The surface this antibody covers is a run of helix and adjoining loop, where exposed arginines and acidic side chains sit among leucines and aromatic rings. It belongs to the core-binding domain of the tyrosine recombinase XerC from Lactobacillus delbrueckii subsp. bulgaricus. All structures here are predicted, and the binding outcomes are computed from them, not measured.

The target sequence: MTLEEQFLSYLKNERSYSPKTVLAYQKDLAAAKKFWQENGGFPGWDQISRRDLEIYLLATGQKLASSTLSRKLSSLKSFYRFLT

The starting antibody Fv: VH: EVQLVESGGGLVQPGGSLRLSCAASGFTVKDSYMNWVRQAPGKGLEWVGEIYLFPLKPTTHYAESVKGRFTISRDDSKNSLYLQMNSLKTEDTAVYYCARANEAKVADPAWGKLPDPWGQGTTVTVSS VL: DIVMTQTPLSLSVTPGQPASISCKSSQSLLNLLGDNDLNWVLQKPGQSPQRLIYEASNRVSGVPDRFSGSGSGTDFTLKISRVEAEDVGVYYCMQSLIGRTFGQGTKLEIK

Predicted complex (target, then binder):
Amino acid sequence: MTLEEQFLSYLKNERSYSPKTVLAYQKDLAAAKKFWQENGGFPGWDQISRRDLEIYLLATGQKLASSTLSRKLSSLKSFYRFLT
Amino acid sequence: EVQLVESGGGLVQPGGSLRLSCAASGFTVKDSYMNWVRQAPGKGLEWVGEIYLFPLKPTTHYAESVKGRFTISRDDSKNSLYLQMNSLKTEDTAVYYCARANEAKVADPAWGKLPDPWGQGTTVTVSS
Amino acid sequence: DIVMTQTPLSLSVTPGQPASISCKSSQSLLNLLGDNDLNWVLQKPGQSPQRLIYEASNRVSGVPDRFSGSGSGTDFTLKISRVEAEDVGVYYCMQSLIGRTFGQGTKLEIK
């Protein structure tokens, strides 16, 4: 299982998150990964620097409402908390 | 032991070119945020530029004062960083330092607490 | 470009006394992760620069606890609770939000 799959399973089964919330987090992780794949390659979640994350958030935040950006930050923070 | 050693400084006339080298040991330059910083005689520190992977693509940025004239590169086989300086001006007279910026990984923030290693500097003098 | 302004530019301190250095940025240094991209760097006489503080208030490993950083947004302060002879040098604030920019430096001398 990928790290994403493990995390989403954790949210669903251990934290009892709604299907809507799990899907939103899945889409947030996929969008971040896709951004890095298209902008120099994806090195794995454990190799993403804080600067890589900041650049993603700046780039995606230019196109999004502040509430959507806040949710993307929350899902990424939750994911990295799970990884550690 | 982490070390950075700059070399290649010297005297050059305005309009000339010079290439600085920074040899690293104890860590891998390829995987690091590397910077050039300079200090004119009797003056403060001035950032020159950086090279890093974003996330896997070599990416450079430069201070406006050197953009278009200076180029940062690296040679991964020699674990070395370079600064190519063209169209040199008297204002470029300085001690040039290479340094590693310790950037935290999201999964491992402890890396950001480590001391940033700096080289001893190499002197460039641009004078007629 | 983000302009960094330090005060004072020179500071003469009796050993054992506190010192305080102010740094003001032309725009907020608070990044989207909720951290301030403000660093404090010391250059001791005849030495290469060394980073003391990152993210406004966090000490780099090995930096004595008499050094403390505070502030957020545009206003930041470095304090030395008891100045020692080894603390002499030039102190710079440095933003790392957009590229990097140093303040003018504050020269600390022992009185």

Residues are numbered sequentially along each chain, not by an antibody scheme, and the antibody's are labelled heavy or light. Each mutant is built from, and compared with, the best design so far, called the parent sequence.

The first mutant has leucine in place of heavy Ala104 and histidine in place of light Leu97, a pair predicted to be neutral. Heavy 104, in CDR-H3, hydrogen-bonds to target Arg50 backbone to backbone, so leucine keeps that bond even though it loses alanine's snug contact. Light 97 only grazes target Glu54 in either form. Neither substitution is kept.

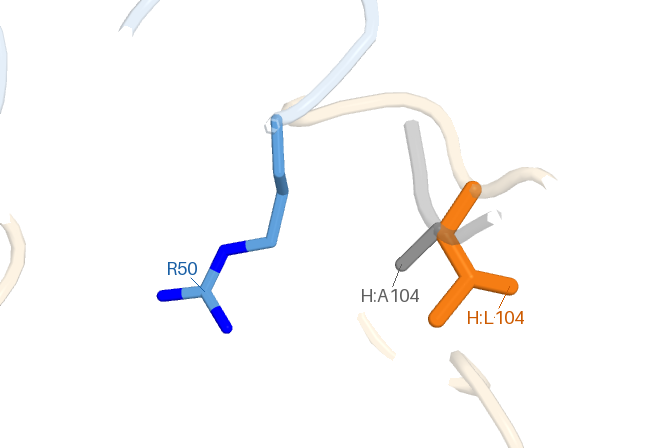
Leucine (orange) in place of heavy Ala104 (gray), with target Arg50 in blue. Dashes in these pictures mark polar contacts in a single prediction; only those that persist from model to model count as bonds in the text.

Next come glutamate in place of heavy Ala107 and asparagine in place of light Asp35. Predicted binding is about the same, and the parent sequence stays. Glutamate lies against target Asp46 and Tyr80 as alanine did, but puts like charges together, while asparagine gives up a salt bridge to target Arg50. New hydrogen bonds from CDR-H3 to target Ser49 and the Gln47 backbone may offset those costs.

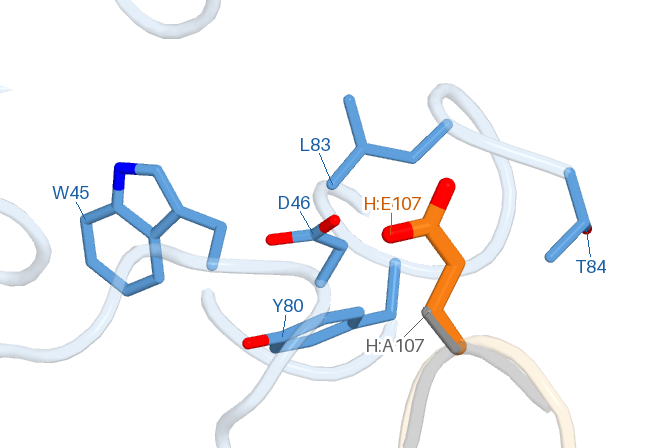
Glutamate in place of heavy Ala107, with target Asp46, Tyr80 and Leu83.

With serine in place of heavy Asp31 and leucine in place of heavy Val106, predicted binding is stronger, and both carry forward. Heavy 31 has no lasting contact with the target before or after. Leucine keeps valine's backbone hydrogen bond to target Ile48 and nestles among the same residues, including Leu53 and Tyr80. Its longer side chain may fill this largely hydrophobic site better, though the substitutions cannot be judged separately. Elsewhere, heavy Glu50 gains a salt bridge to target Arg51.

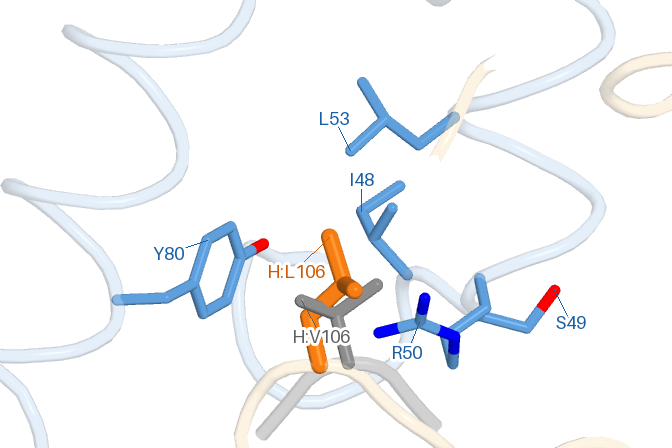
Leucine in place of heavy Val106, with target Ile48, Leu53 and Tyr80.

Isoleucine in place of heavy Tyr52, together with serine in place of heavy Lys105, is expected to hurt badly. In the parent sequence, the tyrosine rests against target Ile55 and the lysine hydrogen-bonds to target Gln47. Smaller side chains might fall short of these partners, but the mutant cannot be placed reliably on the target, so its contacts are unknown. It is dropped.

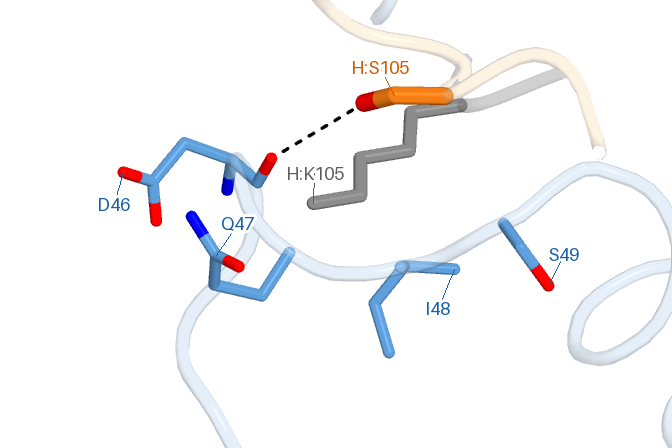
Serine in place of heavy Lys105, with target Asp46 through Ser49.

A mutant with valine in place of heavy Leu106 and glutamate in place of heavy Ala107 is expected to be a much weaker binder and is set aside. Valine touches the same residues as leucine, perhaps less closely, and glutamate again sits near the negative charge of target Asp46. That glutamate appeared earlier in a neutral pair, so repulsion alone is a doubtful explanation.

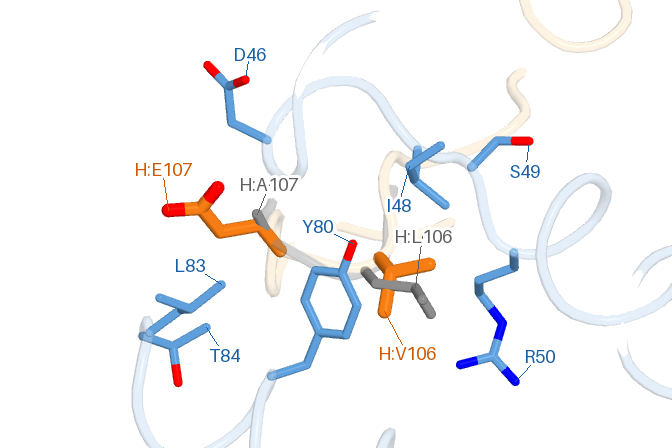
Valine in place of heavy Leu106 and glutamate in place of heavy Ala107, with target Asp46, Ile48 and Tyr80.

Putting serine in place of heavy Ala101 and glutamine in place of light Leu33 is predicted to boost binding. Heavy 101 makes no consistent target contact either way. In CDR-L1, the leucine simply leaned on target Arg50 and Leu53. Glutamine still touches Leu53 and adds hydrogen bonds to target Glu54 and the Arg50 backbone, suggesting that a neutral amide suits this partly polar spot. Both substitutions join the parent sequence.

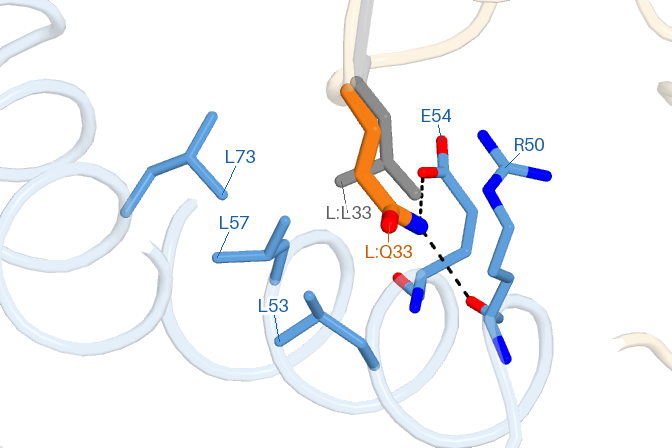
Glutamine in place of light Leu33, with target Arg50, Leu53 and Glu54.

Threonine in place of heavy Ala104 with phenylalanine in place of heavy Leu106 is predicted to be deleterious, and neither is retained. Threonine preserves alanine's contacts with target Arg50. Phenylalanine still meets target Ile48, Leu53 and Tyr80, and its backbone gains a hydrogen bond to Tyr80, but it loses touch with Ser49 and Arg50. The rigid ring may fit less well than leucine.

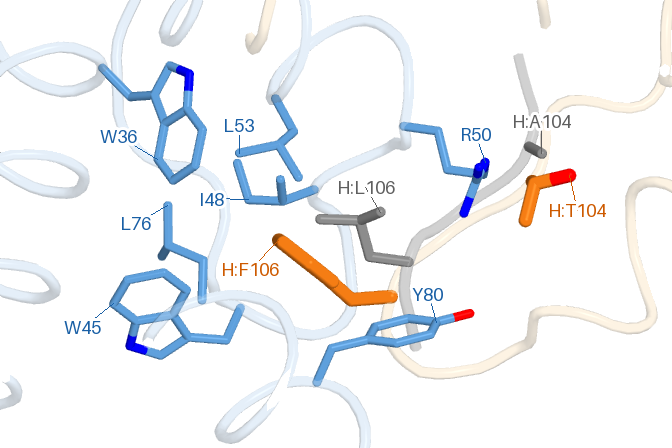
Phenylalanine in place of heavy Leu106 and threonine in place of heavy Ala104, with target Ile48, Arg50, Leu53 and Tyr80.

For histidine in place of heavy Lys105 and leucine in place of light Gln33, predicted binding is far weaker, so the parent sequence stands. Histidine stays against target Gln47, now hydrogen-bonding to its backbone. Leucine picks up contact with target Lys77 but cannot make glutamine's side-chain bonds to Arg50 and Glu54, a plausible part of the loss.

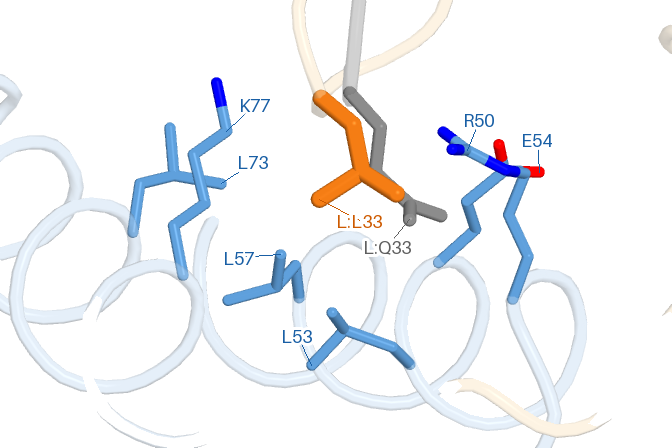
Leucine in place of light Gln33, with target Arg50, Glu54 and Lys77.

Combining valine in place of heavy Leu106 with leucine in place of light Gln33 is predicted to diminish binding sharply. Both are returns to starting residues, and neither is kept. Valine offers the same target neighbours less hydrophobic surface, while leucine forfeits the hydrogen bonds to target Arg50 and Glu54. Either could contribute.

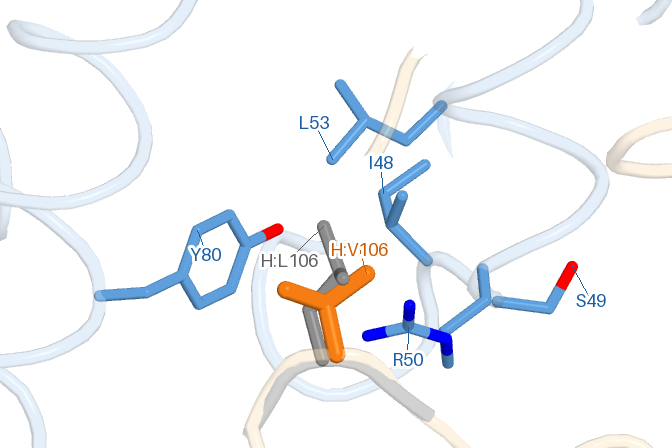
Valine in place of heavy Leu106, with target Ile48, Arg50, Leu53 and Tyr80.

The next mutant, with isoleucine in place of heavy Leu106 and valine in place of light Leu32, is expected to be a weaker binder and is discarded. The local contacts do not explain why: isoleucine keeps all of leucine's partners, and valine retains target Glu54, Leu57 and Leu58 while adding Leu69. Both new side chains branch closer to the backbone, which might alter the fit.

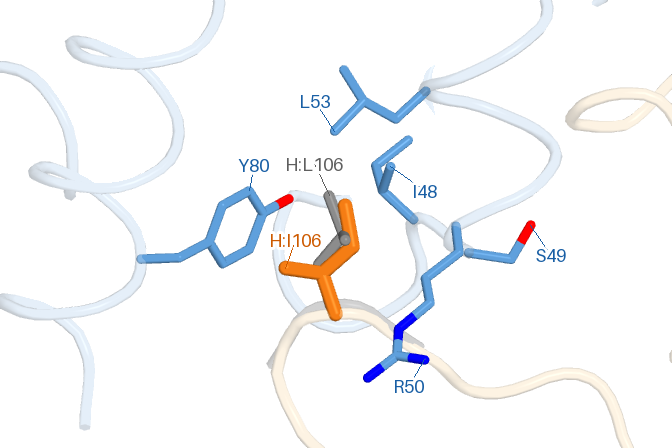
Isoleucine in place of heavy Leu106, with target Ile48, Leu53 and Tyr80.

Glutamate in place of light Gln33, paired with glutamine in place of light Asp35, is expected to hurt. Glutamate has nearly glutamine's shape, but its carboxylate cannot donate hydrogen bonds and lies close to the negative charge of target Glu54. At light 35, the salt bridge to target Arg50 becomes an ordinary hydrogen bond. Charge matching seems poorer at both sites, and the parent sequence is unchanged.

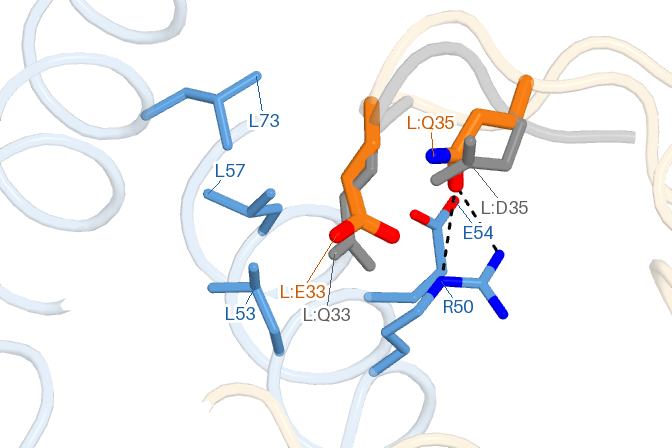
Glutamate in place of light Gln33 and glutamine in place of light Asp35, with target Arg50, Leu53 and Glu54.

Serine in place of heavy Ala104, on its own, is predicted to be slightly beneficial and carries forward. It meets target Arg50 just as alanine did, so the gain has no clear local cause. Farther off, heavy Pro55 and Leu56 gain contacts with the target loop around Gly40, while heavy Lys105 loses its hydrogen bond to target Gln47.

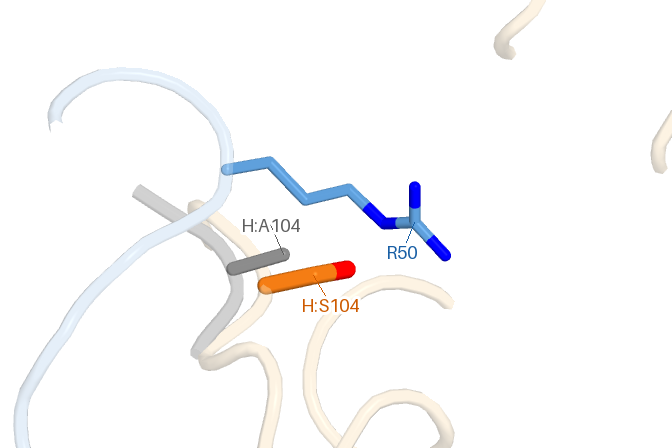
Serine in place of heavy Ala104, with target Arg50.

Leucine in place of light Gln33, on its own, makes predicted binding much weaker and is not kept. Leucine lies against target Arg50, Leu53 and Glu54, but glutamine's hydrogen bonds are gone. With no second substitution involved, the loss traces to this position, and it suggests that hydrophobic contact cannot stand in for those bonds.

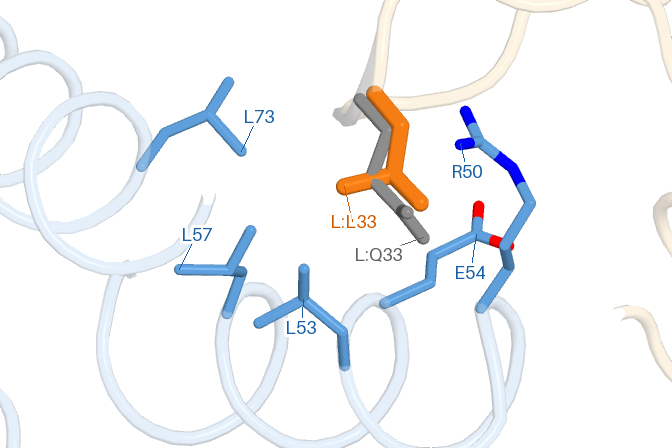
Leucine in place of light Gln33, with target Arg50, Leu53 and Glu54.

Histidine in place of heavy Pro55 with aspartate in place of light Gln33 is predicted to be strongly deleterious, leaving the parent sequence as it is. No dependable model of the complex emerges, so only the old contacts offer clues. Proline fits against target Trp36, Asp52 and the loop around Gly40, where histidine may be too bulky. Aspartate would replace a hydrogen-bond donor with a negative charge near target Glu54.

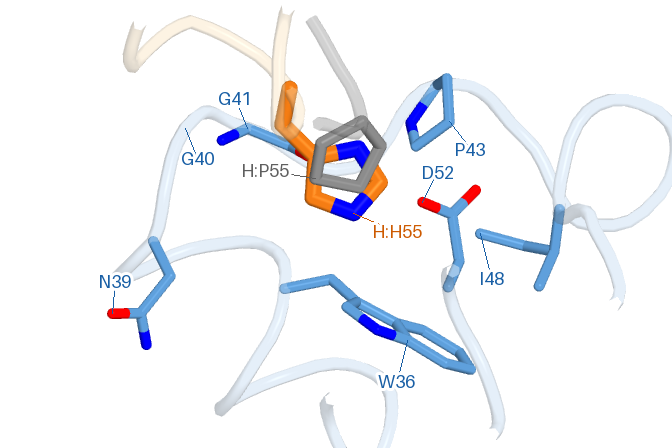
Histidine in place of heavy Pro55, with target Trp36, Gly40, Pro43 and Asp52.

The best design overall carries heavy Ser31, Ser101, Ser104 and Leu106 together with light Gln33, and is expected to be a much stronger binder than the starting antibody.

Its sequence: VH: EVQLVESGGGLVQPGGSLRLSCAASGFTVKSSYMNWVRQAPGKGLEWVGEIYLFPLKPTTHYAESVKGRFTISRDDSKNSLYLQMNSLKTEDTAVYYCARSNESKLADPAWGKLPDPWGQGTTVTVSS VL: DIVMTQTPLSLSVTPGQPASISCKSSQSLLNLQGDNDLNWVLQKPGQSPQRLIYEASNRVSGVPDRFSGSGSGTDFTLKISRVEAEDVGVYYCMQSLIGRTFGQGTKLEIK

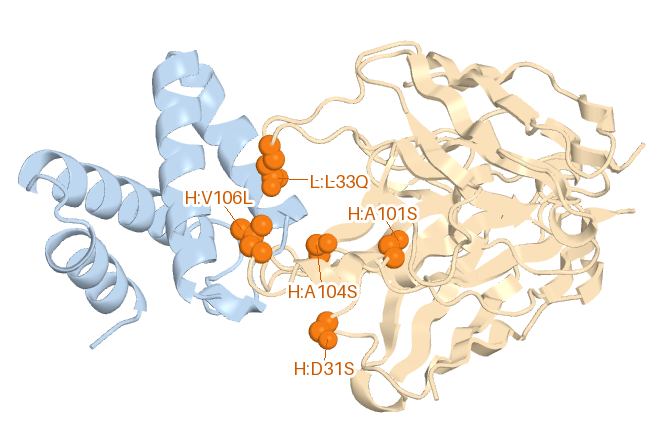
The final complex, with the target pale blue, the antibody pale orange and the side chains that differ from the start as orange spheres.

Against this target, the predictions most clearly favor glutamine at light 33, a neutral hydrogen-bond donor that reaches target Glu54 and the Arg50 backbone. They also favor leucine at heavy 106, among target Ile48, Leu53 and Tyr80, although that position never changes alone. Backbone hydrogen bonds from heavy 104 and 106 hold CDR-H3 along the target, with serine slightly preferred to alanine at 104.

Around these positions, the favored designs keep heavy Phe54 and Pro55 against target Trp36, an aromatic at heavy 52, lysine at heavy 105 and leucine at light 32. Acidic heavy Glu50 and Glu103 pair with target Arg51, and light Asp35 with target Arg50. The predictions argue against leucine at light 33 and, on the less certain evidence of paired substitutions, against an acid there or valine, isoleucine or phenylalanine at heavy 106.